A protein surface that mixes aromatic rings with charged side chains poses an awkward chemical problem: a binder has to cover the greasy patches without stranding polar groups away from water. The target here, a nucleotidyltransferase domain-containing protein from the Patescibacteria group, presented such a surface, mostly on helices, and the binder was a nanobody. All structures and effects on binding came from computation, not experiment.

Target sequence: MEIIAEQKLSVAKVAKKFKLKLILIFGSFASGKQRKGSDLDVAILGLKGISFNEEIKIAGELSLIFSKNVDISVLNTANPLLTFQASKNSILLYGNKEDFFKFKIYAFSRYNDYAPYFLMERDLNKKIINSYASR

Starting nanobody: QVQLVESGGGLVQPGGRLRLSCAASGFTFSEYVAQWYRQSPGTERELVAAIARGGGITDYGDSVKGRFTISRDNAKTTVYLEMNSLKPEDTATYYCSAFDLLDDYWGRGTQVTVSS

Predicted complex (target, then binder):
């Protein structure tokens, strides 16, 4: 997805108005798999909590900037799966690169809090299968 | 009050070992990614190791991989760095860090000096 300089300036004004730390594009537009009529998936991280009324206003202002329907995900309260989805193949619209990098690390870590149990279960299943195969 | 307090630094000969500890207080440590950074005078801060909130996933800088081990004990609110086969280039101030989406906490550092 290509974003022009005027859009970047307008996004920065939205971010400052609502005290946002990060604004990301994710989903189909970030991966290049968008279809005609696809919603623009946008994730936002506020410096503080973001009210439902603020979320609606942010969505409206971003929809005008991009001339697309915008679907907002609020990272401050997102579940681990949504947070991880927002971190994969995402495009940084607003925020500094260090904060974006830390967000990706955090998202991966939070989603994979269960990874040790999944990996241990998978390894046990492999050992059981290998035991039968060696008989 | 949020605190990260590093300990275990000191002077050690090449080939030696040290274990660094970082005690956390004043926040829910188990919800944070923990990291060790190091910095020598005149250089940029370098990521040494990172550990996921649950402790099951770790990552290391290339220069320390195979020699250093990060671990954490969430019940004791502590993160560790076990340093083996120490080299003069490992001489630095080592910093403990913990972060989540909004917070990024840092300790004051502990000095490690590797010298014959």

Residues were numbered sequentially along each chain, not by an antibody scheme. In the starting model, the binder's CDR2 loop lay against target F108, S109, R110, N112 and D113, while CDR3 reached K21, L45, E98, K102, F103, I105 and Y106. Each design was built on the best one so far, the baseline, and compared with it.

The first mutation was I57F in CDR2, where the isoleucine rested on target F108 and N112. It scored level with the baseline and was not kept. In a shifted pose, the phenylalanine stayed on F108 but exchanged N112 for N125 and I129, apparently an even trade.

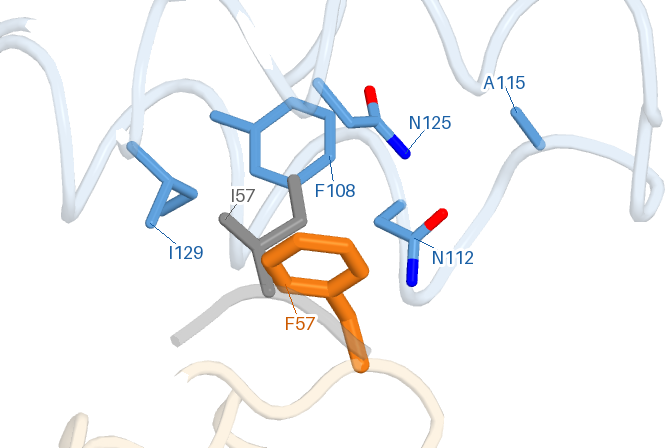
I57F near target F108, N112, N125 and I129, with the old side chain in gray, the new one in orange and target residues in blue. Throughout, dashed lines are the polar contacts of just the one model drawn; some don't hold up in repeat predictions, and the text doesn't count them.

L101N changed a CDR3 leucine that nestled against target L45, F103 and Y106 and hydrogen-bonded to K21 through its backbone. The mutation was predicted to impair binding. The nanobody could no longer be placed reliably, probably because a polar amide was a poor substitute for hydrocarbon in so greasy a patch.

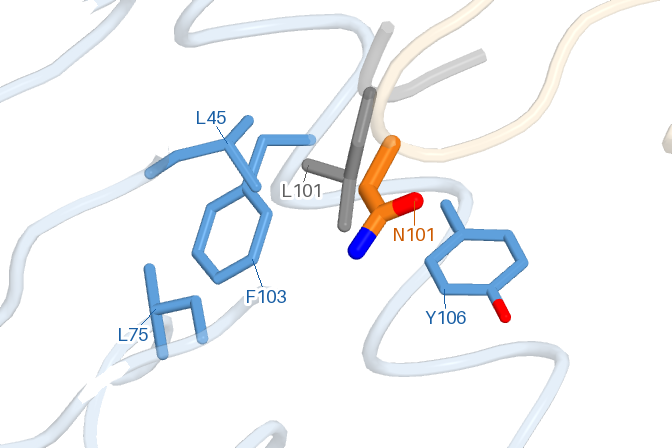
L101N among target L45, L75, F103 and Y106.

T58W replaced a CDR2 threonine that had no consistent contact with the target. Predicted binding was essentially unchanged, and the threonine stayed. Although the pose moved, the tryptophan found no lasting partner either.

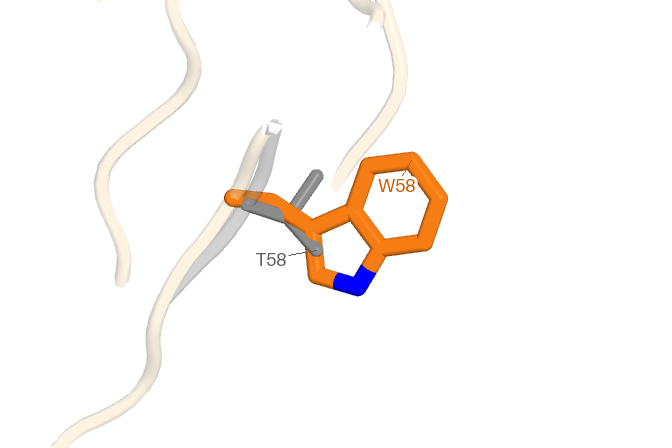
T58W, with no target residue close enough to be drawn.

In CDR3, D104Y altered an aspartate that formed a salt bridge with target K102 while lying near the like-charged E98. This design underperformed in silico and gave no dependable pose. A bulky ring may have been unable to stand in for a compact polar partner of the lysine.

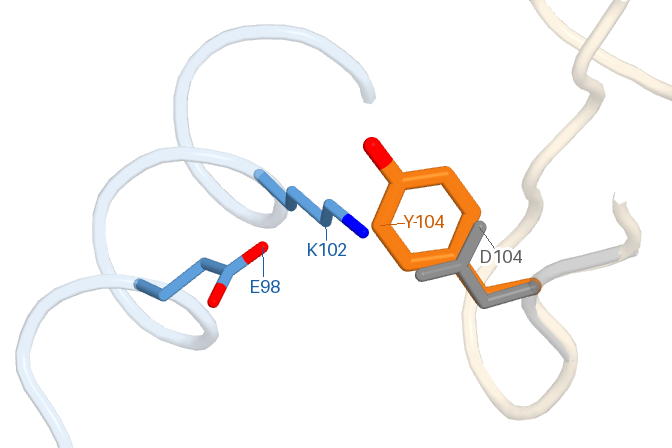
D104Y laid onto the earlier pose, beside target E98 and K102.

V33F enlarged a CDR1 valine that only grazed target I105, Y106 and S109. The change was expected to hurt binding. With no trustworthy pose to inspect, the cause remained a guess, but a phenyl ring may have been too large for the space beside the helix.

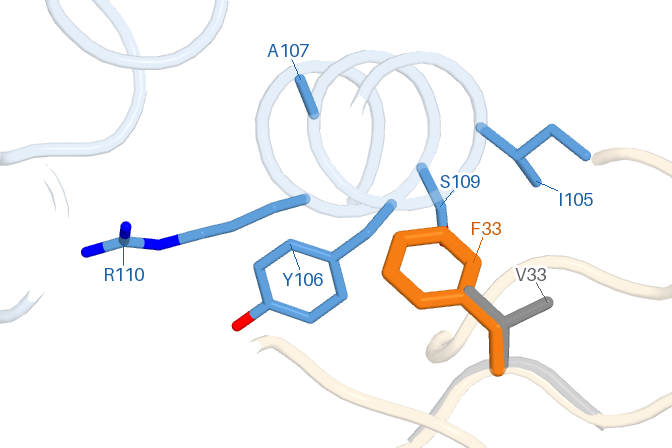
V33F laid onto the earlier pose, near target I105, Y106, S109 and R110.

R53K exchanged one positive residue for another in CDR2. The arginine formed a salt bridge with target D113, made a backbone hydrogen bond to S109 and leaned on R110 despite their like charges. The lysine design scored below the baseline, and its placement was uncertain. Charge alone seemed insufficient, perhaps because arginine's flat guanidinium group can stack and share hydrogen bonds in ways that lysine's amine cannot.

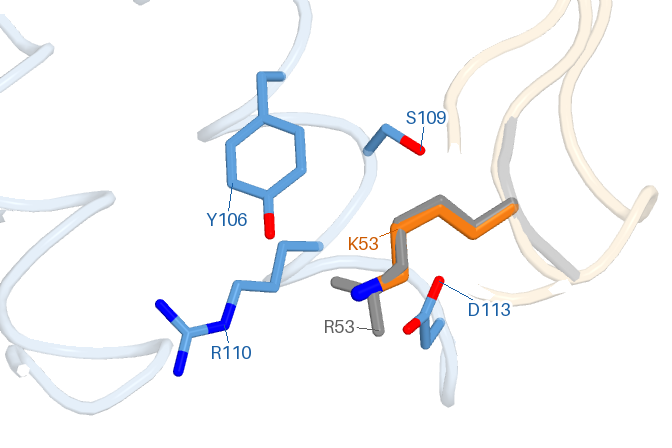
R53K laid onto the earlier pose, near target Y106, S109, R110 and D113.

Next door, A52L lengthened an alanine that just brushed target S109. It was predicted to improve binding and became the baseline. The pose adjusted, and the leucine lay against both F108 and S109, likely covering nonpolar surface that a methyl group could not reach.

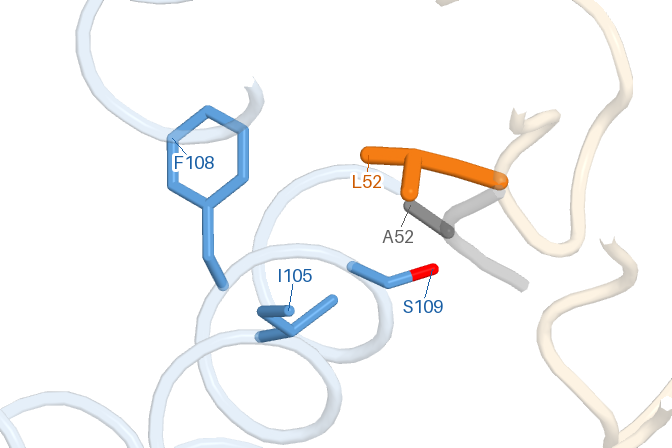
A52L beside target I105, F108 and S109.

L102F changed a CDR3 leucine that touched target L45 and, in the new baseline, supplied the backbone hydrogen bond to K21. The design scored far below that baseline. The phenylalanine kept L45 and reached N76, but the bond to K21 disappeared. The rigid ring may have pushed the loop's backbone out of position.

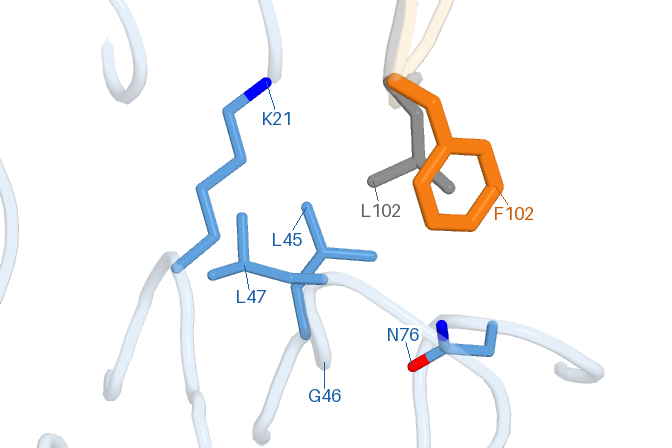
L102F near target K21, L45, L47 and N76.

T58W was then tried on the baseline carrying L52, where the threonine still lacked a regular partner. It outperformed that baseline in silico and was carried forward. The pose shifted and the tryptophan settled on target I105 and F108, while binder V33 came to rest on target Y106 and binder R53 gained a hydrogen bond to it. Since the same mutation had made no difference earlier, L52 had probably brought the loop to where a large ring could reach the helix.

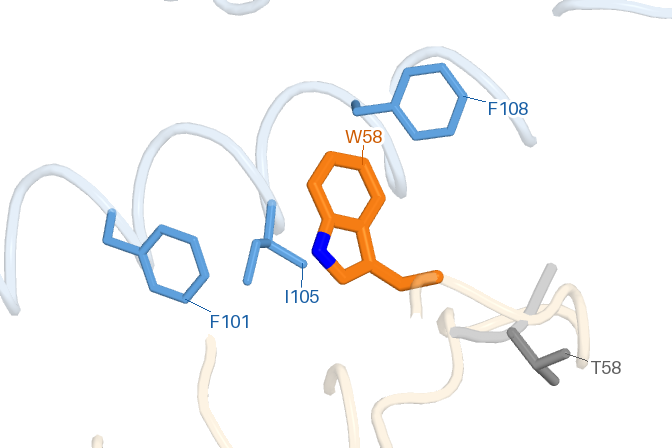
T58W near target F101, I105 and F108, with the old binder laid onto the new pose.

One design combined Q35D, D100A and D104N. Q35 in CDR1 skimmed target K102; in CDR3, D100 lay against target Y106, and D104 was salt-bridged to K102 close to E98. Together the mutations were expected to help binding, and all three entered the baseline. D35 still only skimmed K102, A100 kept the contact with Y106, and N104 lay along K102 and hydrogen-bonded to it, without a like charge facing E98. The like-charge encounter between binder R53 and target R110 also vanished. Removing acids from beside a ring and a glutamate may have helped, but no single mutation could be credited.

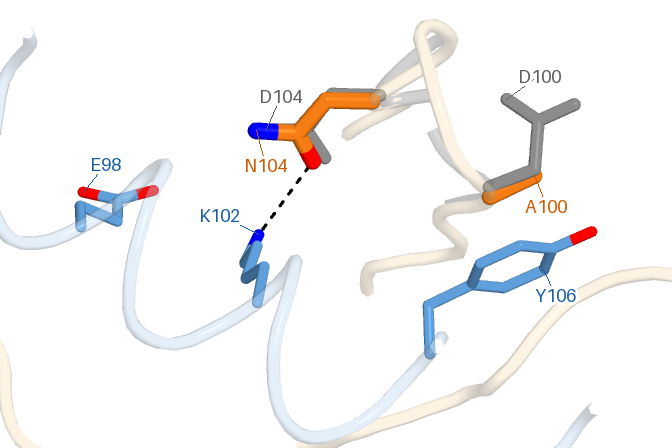
D104N and D100A near target E98, K102 and Y106.

R53N shortened the CDR2 arginine, which by then engaged target Y106, S109, R110 and D113. This was predicted to impair binding. The asparagine kept the backbone bond to S109 and added another hydrogen bond there, but lost the other partners, and binder V33 came away from Y106. Taken with the lysine result, this suggested that the position needed arginine's reach and shape as well as its charge.

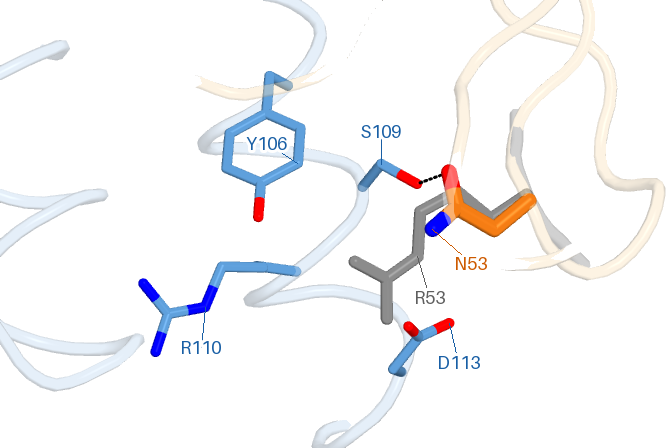
R53N near target Y106, S109, R110 and D113.

G54S added a side chain to a CDR2 glycine with no stable target contact. It was expected neither to help nor to hurt, and was left out. The serine lightly touched target N112 and D113, and binder framework residue R45 formed a salt bridge with target E98, neither to any evident benefit.

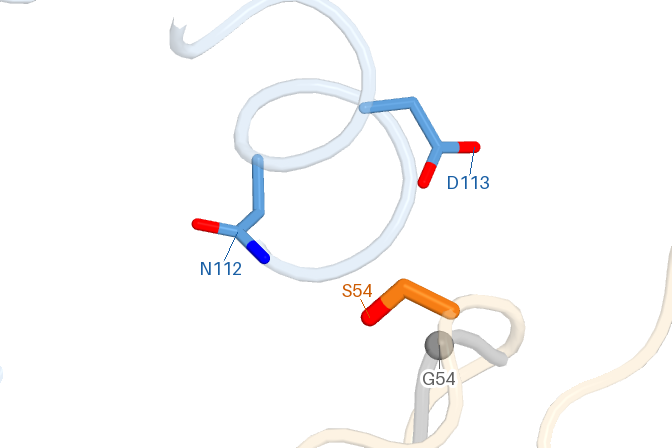
G54S beside target N112 and D113.

L52H put an imidazole in place of the CDR2 leucine lying on target F108 and S109. The design underperformed in silico by a wide margin. The histidine touched and hydrogen-bonded to S109 but let go of F108; binder W58 picked up S109, and binder R53 lost its bond to Y106. A polar contact seemed poor compensation for hydrophobic cover of F108, which neither alanine nor histidine provided from this position.

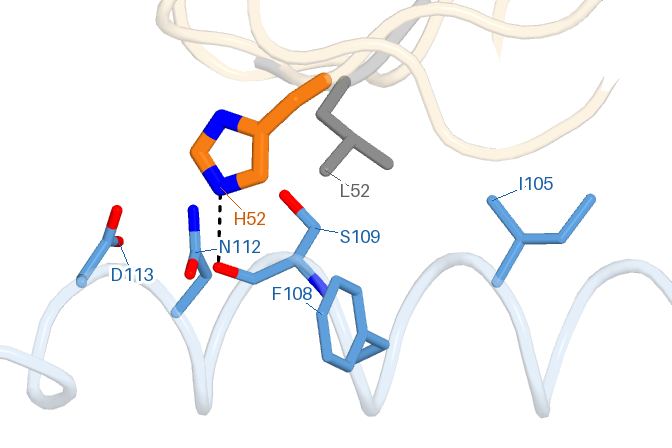
L52H near target I105, F108, S109, N112 and D113.

V33H replaced the CDR1 valine, now seated against target I105 and Y106. It scored about even with the baseline, which retained valine. The histidine held only I105; binder L52 lost S109, and binder R53 lost its hydrogen bonds to Y106 and S109. Meanwhile, binder D35 formed a salt bridge with target K102, and binder Y37 and R45 engaged E98. Gains at one end of the site appeared to offset losses at the other.

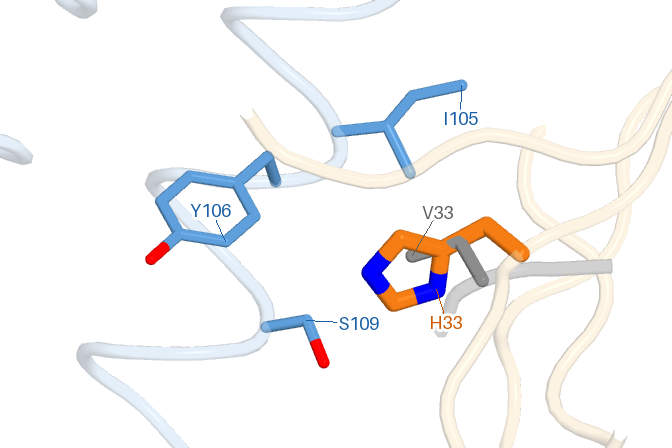
V33H near target I105, Y106 and S109.

D35N removed the charge from the CDR1 aspartate at the fringe of target K102. The mutation was expected to hurt binding. The asparagine made no persistent contact, and binder R53 lost its hydrogen bond to Y106. Because the two side chains are nearly the same size, the result pointed to attraction between acid and lysine, even without a steady salt bridge.

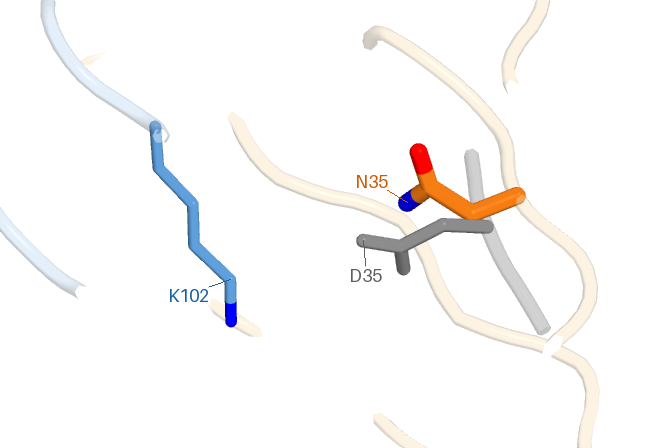
D35N beside target K102.

F99D put an acid in place of the CDR3 phenylalanine that lay across target K102 and I105. It scored below the baseline. The aspartate stayed against K102 and formed a salt bridge with it, as did binder D35, while binder R45 paired with target E98. However, the I105 contact was gone, and binder N104 switched its hydrogen bond from K102 to K21. The added ion pairs apparently could not replace a ring covering isoleucine and the lysine's hydrocarbon stem.

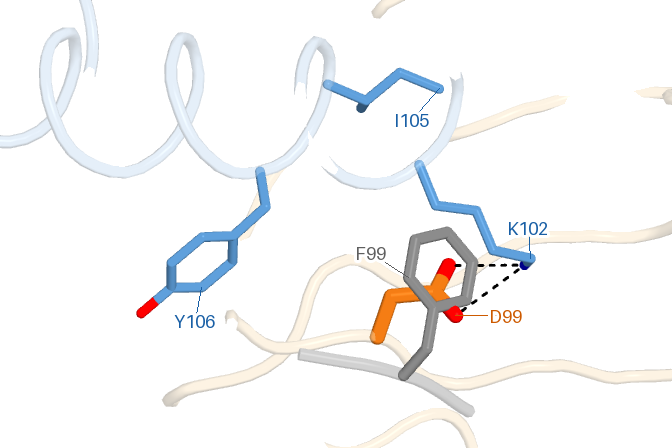
F99D near target K102, I105 and Y106.

The best design overall carried Q35D, A52L, T58W, D100A and D104N. It scored far above the starting nanobody, although its predicted interface was only moderately confident.

Final nanobody: QVQLVESGGGLVQPGGRLRLSCAASGFTFSEYVADWYRQSPGTERELVAAILRGGGIWDYGDSVKGRFTISRDNAKTTVYLEMNSLKPEDTATYYCSAFALLDNYWGRGTQVTVSS

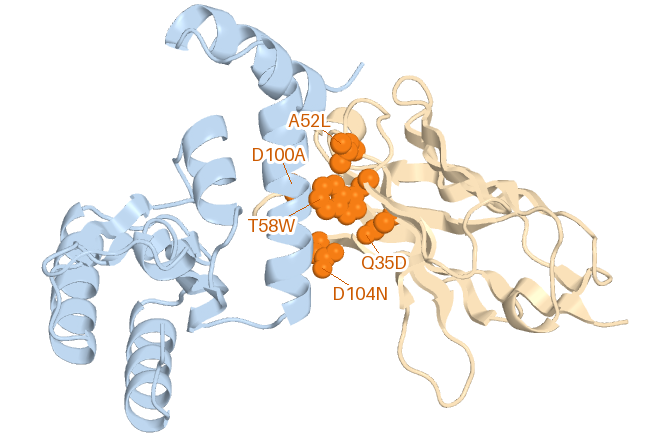
The final complex, with the target in pale blue, the binder in pale orange and side chains that differ from the start as orange spheres.

For this target, the predictions favored hydrophobic cover along the helix, with a few well-placed polar partners. In CDR2, that meant leucine at binder position 52 against target F108 and S109 and, with that leucine present, tryptophan at 58 over I105 and F108. Position 53 called for arginine, spanning target Y106, S109, R110 and D113. In CDR3, the favored residues were phenylalanine at 99 across target K102 and I105, leucine at 101 against L45, F103 and Y106, and leucine at 102 on L45 and L47, with its backbone bonded to K21. Binder V33 and A100 sat against target Y106. Around target K102, the preferred design had an acid at binder position 35, the framework Y37 and a compact polar residue at 104, though A100 and N104 were only tested as part of a group.

The predictions argued against polar replacements at binder positions 52, 99 and 101, phenylalanine at 33 or 102, tyrosine at 104, lysine or asparagine at 53, and neutralizing D35. Above all, they disfavored giving up a hydrophobic contact on this helix in exchange for a hydrogen bond or salt bridge.